The target is a SPOR domain-containing protein from Desulfovibrio, possibly one domain of it, with this sequence: MINICGTFHVHIGTFACPKEAQKLASTLVQQGFSASNPAPIHRNGHALWTVRVGSYPNIRQARSVSSSLAEQHPDVRIKPAI

The starting binder is a nanobody (VHH) of 126 residues: EVQLVESGGGLVQAGDSLRLSCTASGRIPSTDAMAWFRQAPGKEREFVSVILEFIDRTDYADSVRGRFSISADSAKNTVYLQMNSLKPEDTAVYYCAVAEVDMEKNVITEEGLKHWGQGTQVTVSS

The two are predicted to dock like this:
Amino acid sequence: MINICGTFHVHIGTFACPKEAQKLASTLVQQGFSASNPAPIHRNGHALWTVRVGSYPNIRQARSVSSSLAEQHPDVRIKPAI
Amino acid sequence: EVQLVESGGGLVQAGDSLRLSCTASGRIPSTDAMAWFRQAPGKEREFVSVILEFIDRTDYADSVRGRFSISADSAKNTVYLQMNSLKPEDTAVYYCAVAEVDMEKNVITEEGLKHWGQGTQVTVSS
């Protein structure tokens, strides 16, 4: 038996503009998703902002949310929560 | 209907590196995991490493953590196991497997291990 420990969240996208990322996060909250404030990352010397939903306790819940968002956000991915 | 073929095994010296490949002939659901197991003579088959690409997750048995690295090339339908700093106790037949994930409980069980390769021998001399 192999355990896949931890929780999961659904990544919506990565944006260069923090205001655009925040607007999307706010829209997701208005739609009933548990979006958090966009998280900063650094890639190739640039600050970027990730928009995500979660966290979820199991893969099935994360997959259900990912599927419901996939039409509007085709690049959604499930990732382990840090 | 899915066939898994391992390659890259051989005889090496302690401290050497070796890379195993596992190529699938056929479609593997994107939600399935790919795993490596090994079996030394007279011992039970043991878990080595797993990759779950759809959730961007890899994991390792404690005995290989930091020395082995699993990766995938979806375009080639292939999973790799990079084995560094090899030790005589790593001597075994290495098997590739496809596993169904219980997404509610976040586990892979023995029942979930659906397809196995034929194995490739890795021998590490001191």
């Amino acid at each position: 038996m192999i355990n896949i420990c931890g929780t999961f969240h659904v990544h919506i996208g990565t944006f260069a503009c923090p205001k655009e990322a925040q607007k999307l996060a706010s829209t997701l909250v208005q739609q009933g998703f548990s979006a958090s404030n966009p998280a900063p990352i650094h890639r190739n010397g640039h600050a970027l902002w990730t928009v995500r939903v979660g966290s979820y306790p199991n893969i099935r819940q994360a997959r259900s949310v990912s599927s419901s968002l996939a039409e509007q956000h085709p690049d959604v991915r499930i990732k382990p929560a840090i | 209907e899915v066939q898994l073929v391992e390659s890259g095994g051989g005889l090496v010296q302690a401290g050497d590196s070796l890379r195993l490949s596992c190529t699938a002939s056929g479609r593997i659901p994107s939600t399935d995991a790919m795993a490596w197991f090994r079996q030394a003579p007279g011992k039970e088959r043991e878990f080595v490493s797993v990759i779950l690409e759809f959730i961007d997750r890899t994991d390792y048995a404690d005995s290989v953590r930091g020395r082995f690295s699993i990766s995938a090339d979806s375009a080639k339908n292939t999973v790799y196991l990079q084995m560094n700093s090899l030790k005589p106790e790593d001597t075994a037949v290495y098997y590739c497997a496809v596993a169904e994930v219980d997404m509610e409980k976040n586990v892979i069980t023995e029942e979930g291990l659906k397809h196995w390769g034929q194995g490739t021998q890795v021998t590490v001399s001191s």

The site on the target spans an N-terminal stretch (Met1 to Gly6, and Phe8), a loop and helix (Pro57, Asn58, Ile59, Arg60, Arg63) and a strand (Ile78, Lys79, Pro80). The nanobody meets it mainly through CDR2 and CDR3. Numbering is sequential along each chain and follows no antibody scheme.

All structures and binding outcomes here are computed, not measured. Each variant is compared with the parent, the best design so far, which changes only when a variant outranks it.

How does the starting design respond to F54Y + D56S + I108F?

Prediction: The variant ranks lower. In the parent, CDR2 Phe54 rests on target Ile59, and Asp56 only grazes the target's Ile78 to Pro80. CDR3 Ile108 packs against target Ile2 and pairs with its backbone. A ring at 108 might fit poorly, but the variant has no reliable pose, and no single substitution can be blamed.

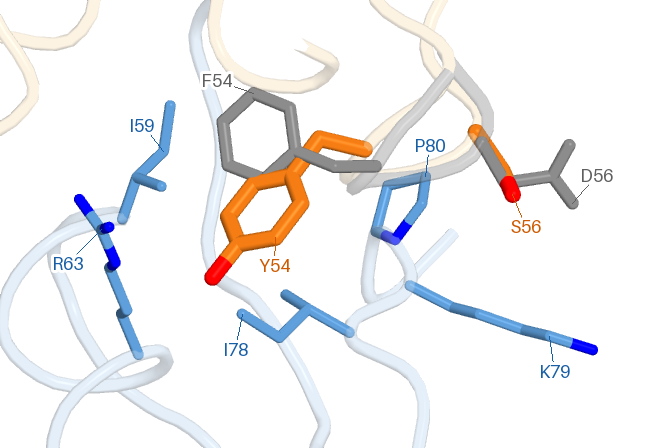
F54Y and D56S near target Ile59, Arg63 and Ile78 to Pro80, with old side chains gray, new ones orange and target residues blue. In every panel, a dashed line is a polar contact in that particular model; the discussion ignores those that don't recur across predictions.

What follows from T31L + V50I + D59F?

Prediction: Binding is less likely, by the model. Binder Thr31, Val50 and Asp59 only brush target Arg63, Ile2 and Asn3, respectively. Each replacement adds hydrophobic bulk, and the pose becomes uncertain. Such faint original contacts do not explain the loss.

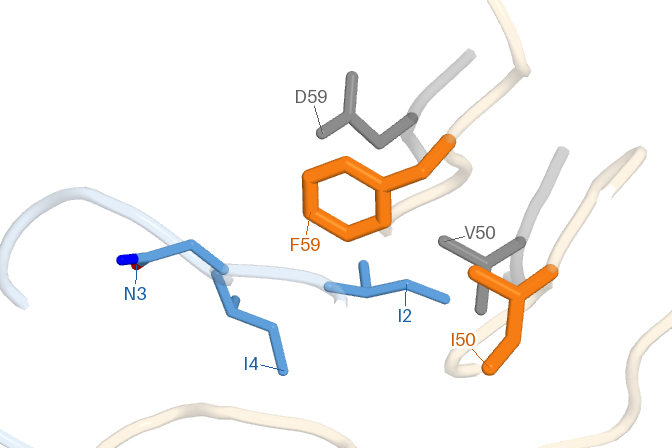
D59F and V50I beside target Ile2, Asn3 and Ile4.

How does T31Y + N106L + V107R fare?

Prediction: Predicted binding is far weaker. The parent's Asn106 pairs backbones with target Ile4 and hydrogen-bonds to the backbone of target Pro57 and Ile59, while Val107 lies against target Met1 and Asn3. Leucine lacks asparagine's hydrogen-bonding amide, a plausible cost. However, the new arginine and the tyrosine at peripheral position 31 could also contribute, and no dependable pose emerges.

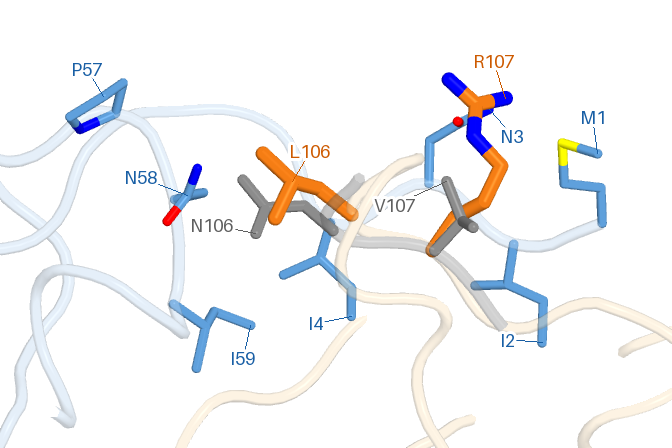
N106L and V107R, laid onto the parent's pose, with target Met1 to Ile4 and Pro57 to Ile59.

What does F54L do by itself?

Prediction: The ranking is about the same. Leu54 touches target Ile78, where Phe54 touched target Ile59. Binder Ile55 gains target Phe8, and binder Leu52 loses target Ile4. One hydrophobic contact seems to replace another, so the ring appears dispensable here.

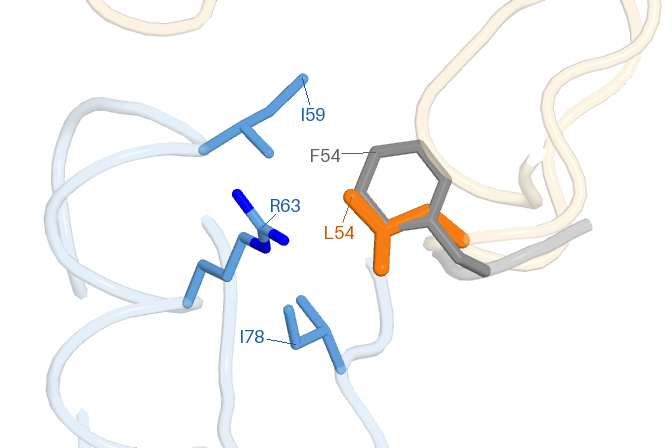
F54L among target Ile59, Arg63 and Ile78.

And L52M, also in CDR2?

Prediction: Predicted binding is essentially unchanged. Met52 packs against target Ile4 as leucine does, although binder Arg57 loses its packing there. The position seems to accept either hydrophobic side chain.

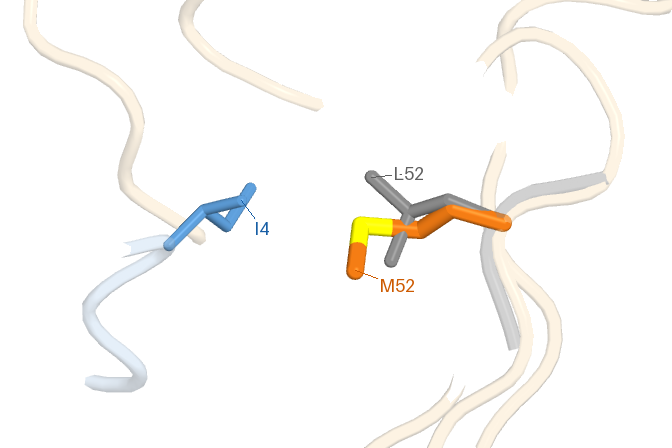
L52M next to target Ile4.

What happens with F54Q + I55T + M103N?

Prediction: The modelled interface deteriorates. In the parent, all of these binder residues cover target Ile59. Ile55 also reaches target Ile78, and Met103 lies along target Arg60 and Arg63. Polar replacements probably cover this hydrophobic patch less well, though the variant's pose is too uncertain to confirm it.

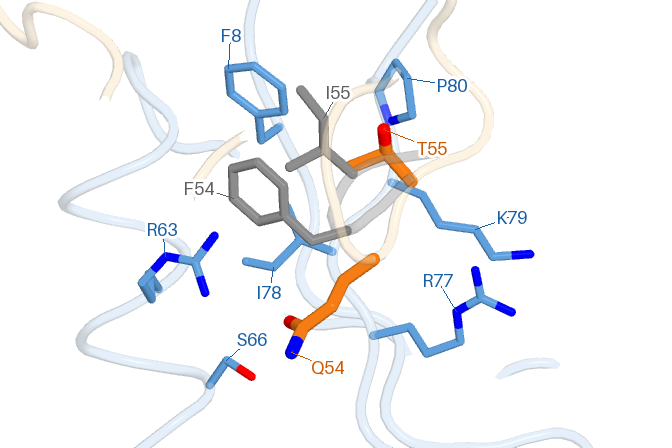
I55T and F54Q with target Phe8, Arg63, Ser66 and Arg77 to Pro80.

How does R57Y in CDR2 compare?

Prediction: It ranks higher and becomes the parent. Binder Arg57 packs on target Ile4 and hydrogen-bonds to the backbone of target Cys5. Tyr57 keeps the Ile4 contact, reaches target Pro80 and bonds to the backbone of target Asn3 instead. Binder Ile55 also gains target Phe8, while Leu52 loses target Ile4. A broad ring with a polar tip probably suits this mix of hydrophobic side chains and exposed backbone better than a flexible, charged chain.

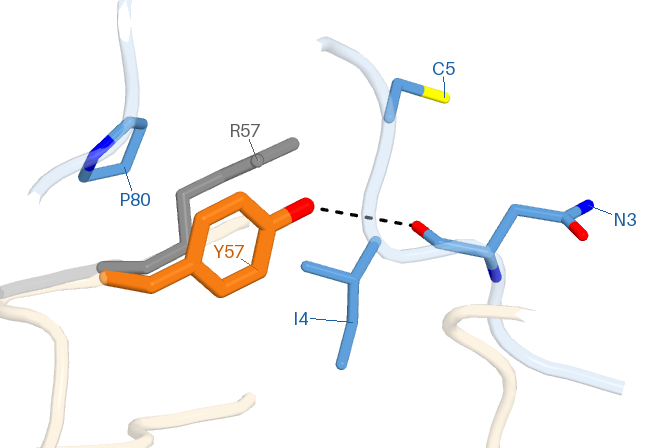
R57Y with target Asn3, Ile4, Cys5 and Pro80.

With Tyr57 in place, what is the effect of T31D in CDR1?

Prediction: The variant ranks about level with the parent. Asp31 forms a salt bridge with target Arg63, which threonine hardly touches. An ion pair at the rim may only repay the cost of shedding water. The substitution is not kept at this step.

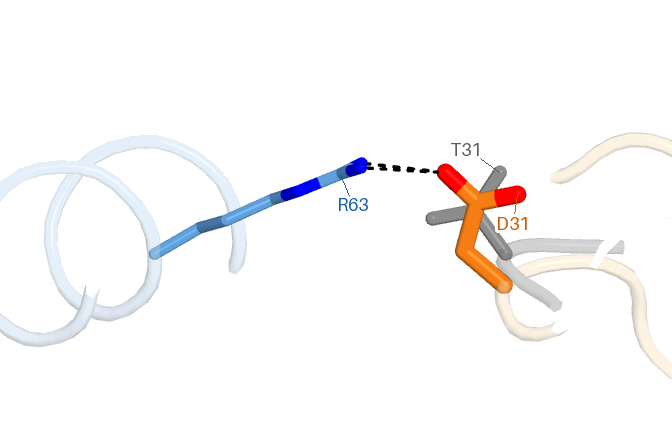
T31D facing target Arg63.

What about V101Y + V107F in CDR3?

Prediction: The model finds binding much less likely. The parent's Val101 sits against target Ile4, and Val107 against target Met1 and Asn3. Aromatic rings may crowd the target's N-terminal stretch, but without a trustworthy pose neither can be singled out.

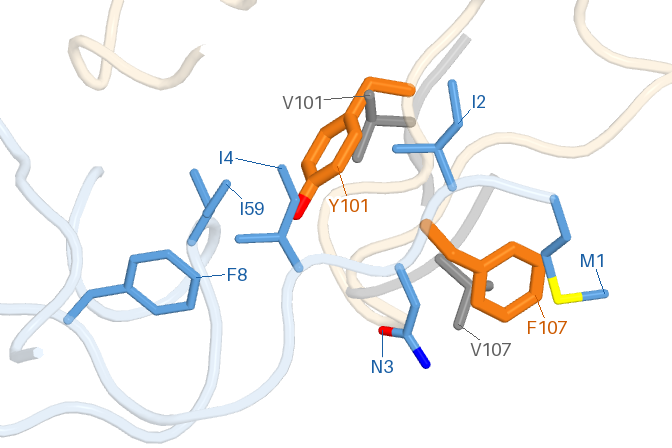
V107F and V101Y near target Met1 to Ile4, Phe8 and Ile59.

Where does I55M + D59H + I108N stand?

Prediction: It ranks far below the parent. Binder Ile55 nestles among target Phe8, Ile59 and Ile78, binder Asp59 skims target Asn3, and Ile108 covers target Ile2. Losing branched hydrophobic side chains at 55 and 108 could loosen both patches. This is an inference, since the model cannot place the variant with confidence.

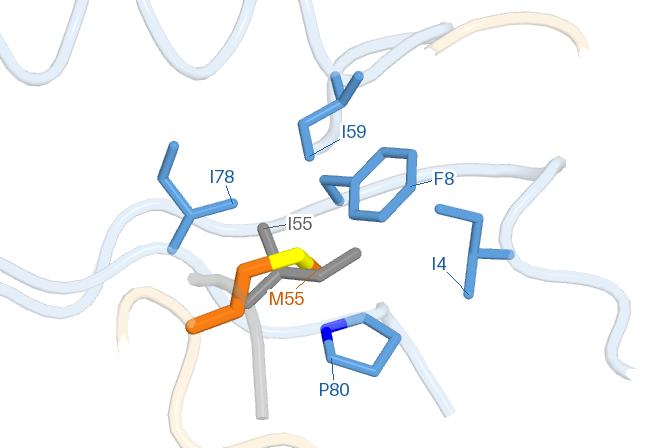
I55M with target Ile4, Phe8, Ile59, Ile78 and Pro80.

What comes of T31D + I55V + M103E?

Prediction: Predicted binding is stronger, and all three substitutions are carried forward. Glu103 keeps methionine's backbone hydrogen bonds and packing with target Ile59 and Arg60. It also forms a salt bridge with target Arg63, as does Asp31. Val55 retains the hydrophobic partners of isoleucine.

Elsewhere, binder Phe37 gains target Ile2, and Leu52 regains target Ile4 as Val101 and Asn106 lose their packing on it. Tyr57 moves its hydrogen bond from target Asn3 to Cys5. Acidic groups beside a basic helix offer a reasonable explanation, but T31D alone makes no clear difference, and the other substitutions are not isolated.

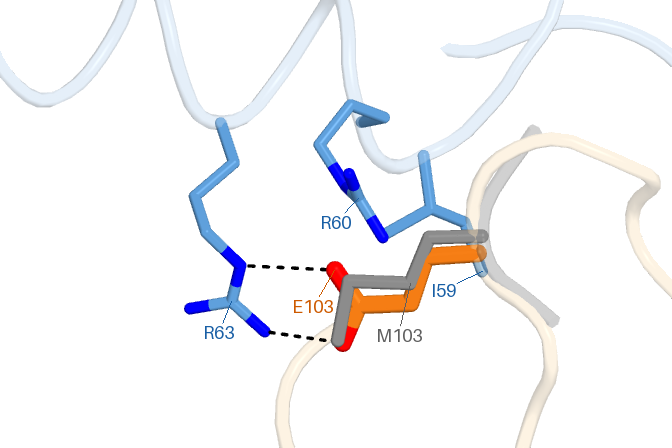
M103E against target Ile59, Arg60 and Arg63.

On this parent, how does L52I + E103D perform?

Prediction: The modelled interface improves, making this the new parent. Ile52 holds leucine's contact with target Ile4. Asp103 keeps the backbone hydrogen bonds and now pairs with target Arg60 as well as Arg63, while binder Phe54 gains packing on target Ile59. The shorter acid may sit well between the arginines, although Ile52 may share the credit.

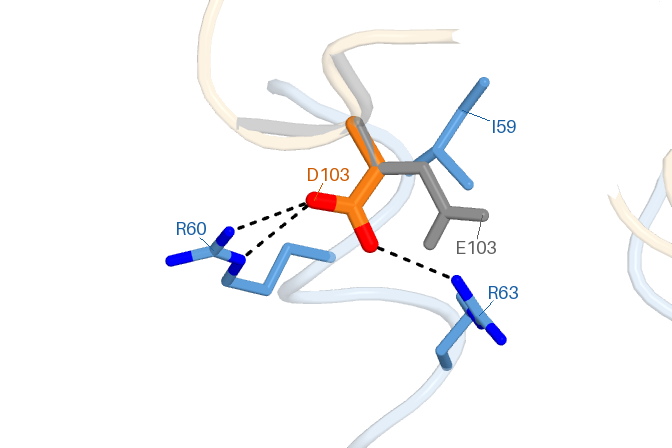
E103D with target Ile59, Arg60 and Arg63.

What is the result of F54Y + D56Y + D103W?

Prediction: The variant is far less likely to bind, by the model. Tyr54 hydrogen-bonds to target Arg63 and shifts from target Ile59 to Ile78. Tyr56 adds target Arg77 to the Lys79 contact. Trp103 keeps its backbone bonds but cannot form the salt bridges to target Arg60 and Arg63. Binder Tyr57 also loses target Phe8, and Glu104 loses its backbone bond to target Asn58. Added aromatic packing seems a poor trade for these interactions, including the charge pairing.

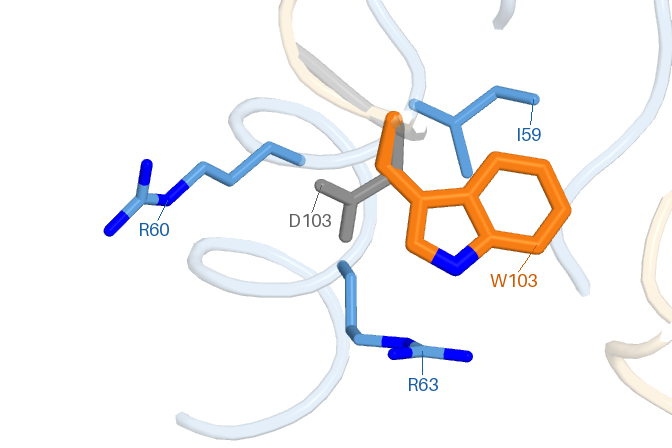
D103W beside target Ile59, Arg60 and Arg63.

How does I52V + D103E + V107L turn out?

Prediction: Predicted binding is weaker. Val52 still touches target Ile4, and Leu107 reaches target Asn3 as well as Met1. Glu103 keeps the salt bridge to target Arg63 but not to Arg60. Binder Val101 and Ile108 gain target Ile4, while Tyr57 loses target Phe8. With gains and losses so mixed, the contacts give no clear cause.

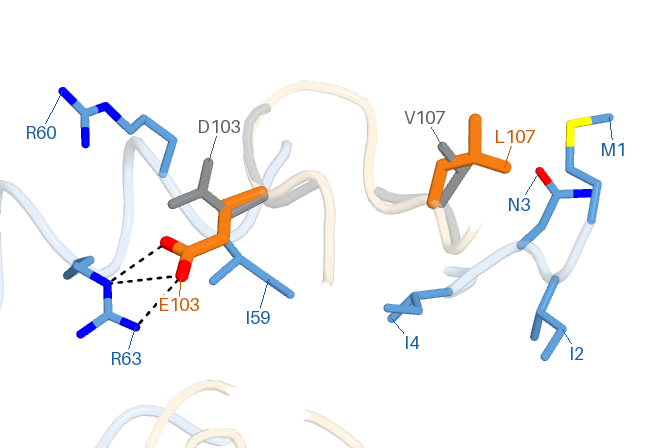
D103E and V107L with target Met1 to Ile4, Ile59, Arg60 and Arg63.

What does V50I + Y57H + D59K bring?

Prediction: The modelled interface deteriorates sharply. His57 keeps target Ile4 but loses tyrosine's packing on target Phe8 and Pro80 and its hydrogen bond to target Cys5. Binder Lys59 bonds to the backbone of target Asn3, and Ile50 remains marginal. Binder Ile108 slips from target Ile2 to Ile4, and Asn106 gains packing on target Ile59. The smaller ring's shorter reach is a likely factor, though it is not tested alone.

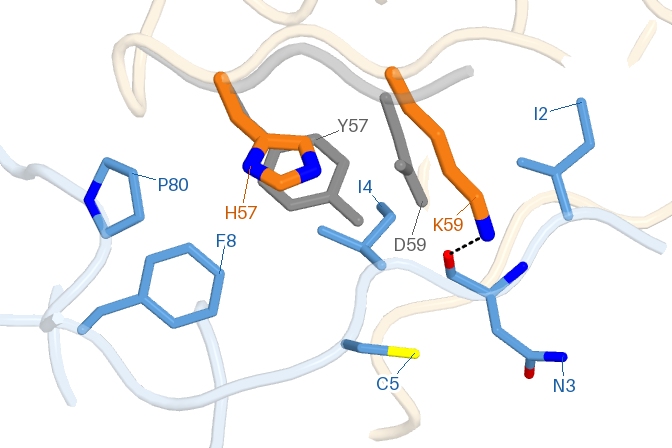
Y57H and D59K near target Ile2 to Cys5, Phe8 and Pro80.

What does the single substitution I108R do?

Prediction: The ranking drops a long way. The parent's Ile108 pairs backbones with target Ile2 and packs against its side chain, whereas the arginine variant finds no reliable pose. A long, charged side chain probably disrupts this hydrophobic contact. Phe108 and Asn108 also appear only in lower-ranking variants, consistent with a need for both aliphatic character and the right shape.

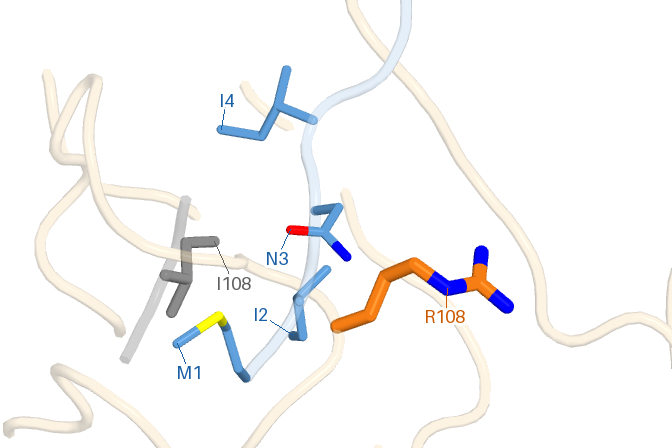
I108R, laid onto the parent's pose, with target Met1 to Ile4.

How does E53R + D103E + L113I compare?

Prediction: Binding is more likely, by the model, and the variant becomes the parent. Neither binder position 53 nor 113 contacts the target steadily, before or after. Glu103 gives up the salt bridge to target Arg60 and keeps the one to Arg63. Binder Phe54 gains target Ile78, and Ile108 gains target Ile4. The substituted residues' own contacts do not explain the gain, which may come from a shift in the loops. Since D103E appears in both higher- and lower-ranking variants, neither acid is clearly superior.

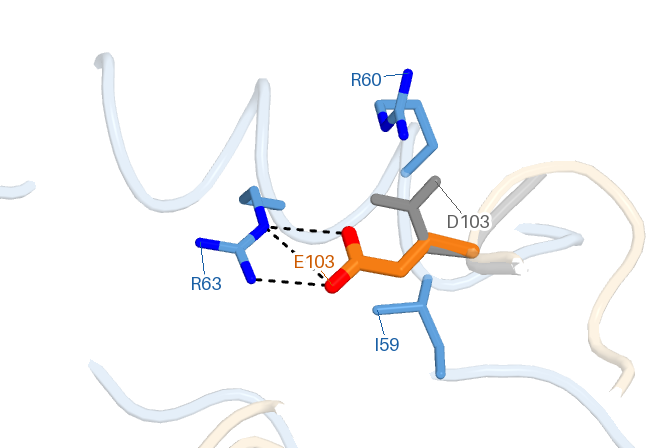
D103E next to target Ile59, Arg60 and Arg63.

What happens with I52R + F54G + N106D?

Prediction: Predicted binding is much weaker, and the pose is uncertain. Arg52 puts a charge where isoleucine meets target Ile4. Gly54 removes the side chain lying on target Arg63 and Ile78. Asp106, unlike asparagine, has no side-chain hydrogen to donate to backbone carbonyls around target Pro57 and Ile59. Any of these could contribute.

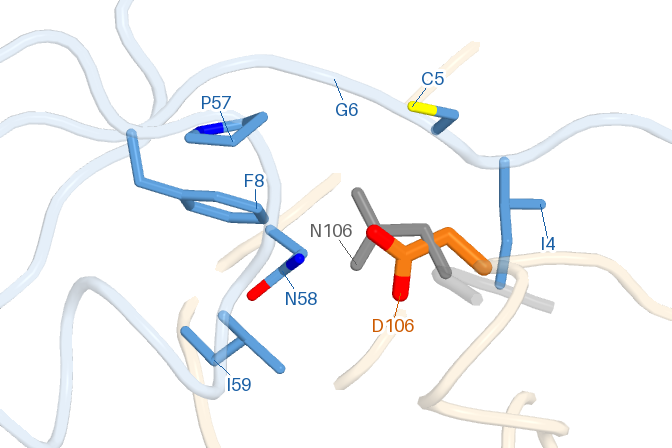
N106D with target Ile4 to Gly6, Phe8 and Pro57 to Ile59.

The best design overall carries T31D + L52I + E53R + I55V + R57Y + M103E + L113I. It ranks far above the start and has a confidently predicted interface.

Its sequence is: EVQLVESGGGLVQAGDSLRLSCTASGRIPSDDAMAWFRQAPGKEREFVSVIIRFVDYTDYADSVRGRFSISADSAKNTVYLQMNSLKPEDTAVYYCAVAEVDEEKNVITEEGIKHWGQGTQVTVSS

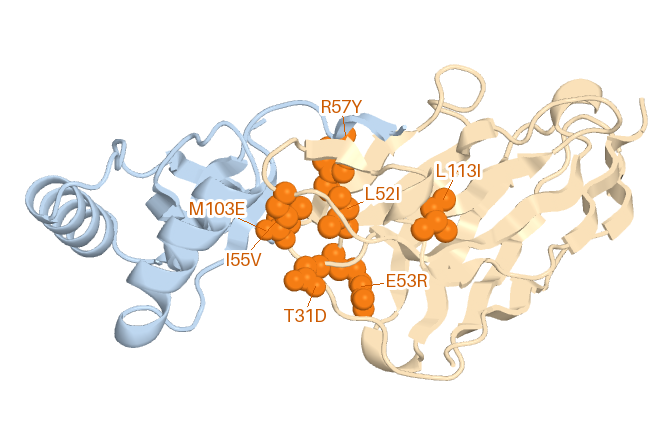
The whole final complex, with the target pale blue, the binder pale orange and side chains that differ from the start as orange spheres.

The predictions favor a binder that pairs CDR3 with the target's backbone and covers its hydrophobic patches. Binder Asn106 supplies hydrogen bonds to target Ile4, Pro57 and Ile59. Ile108 pairs with target Ile2 and covers it, helped by framework Phe37 and Phe47, and a compact Val107 meets target Met1.

In CDR2, the model favors tyrosine at 57, spanning target Ile4, Phe8 and Pro80, which is the only gain traced to a single substitution. It accepts isoleucine, leucine or methionine at 52, phenylalanine or leucine at 54, and valine or isoleucine at 55. Facing target Arg60 and Arg63, the higher-ranking designs place an acid at binder position 103, with Asp31 alongside.

The clearest thing to avoid is arginine at binder position 108. Combined substitutions also argue, less directly, against replacing Asn106, enlarging 101 or 107, shrinking Tyr57, putting tryptophan at 103, or making the hydrophobic residues of CDR2 polar.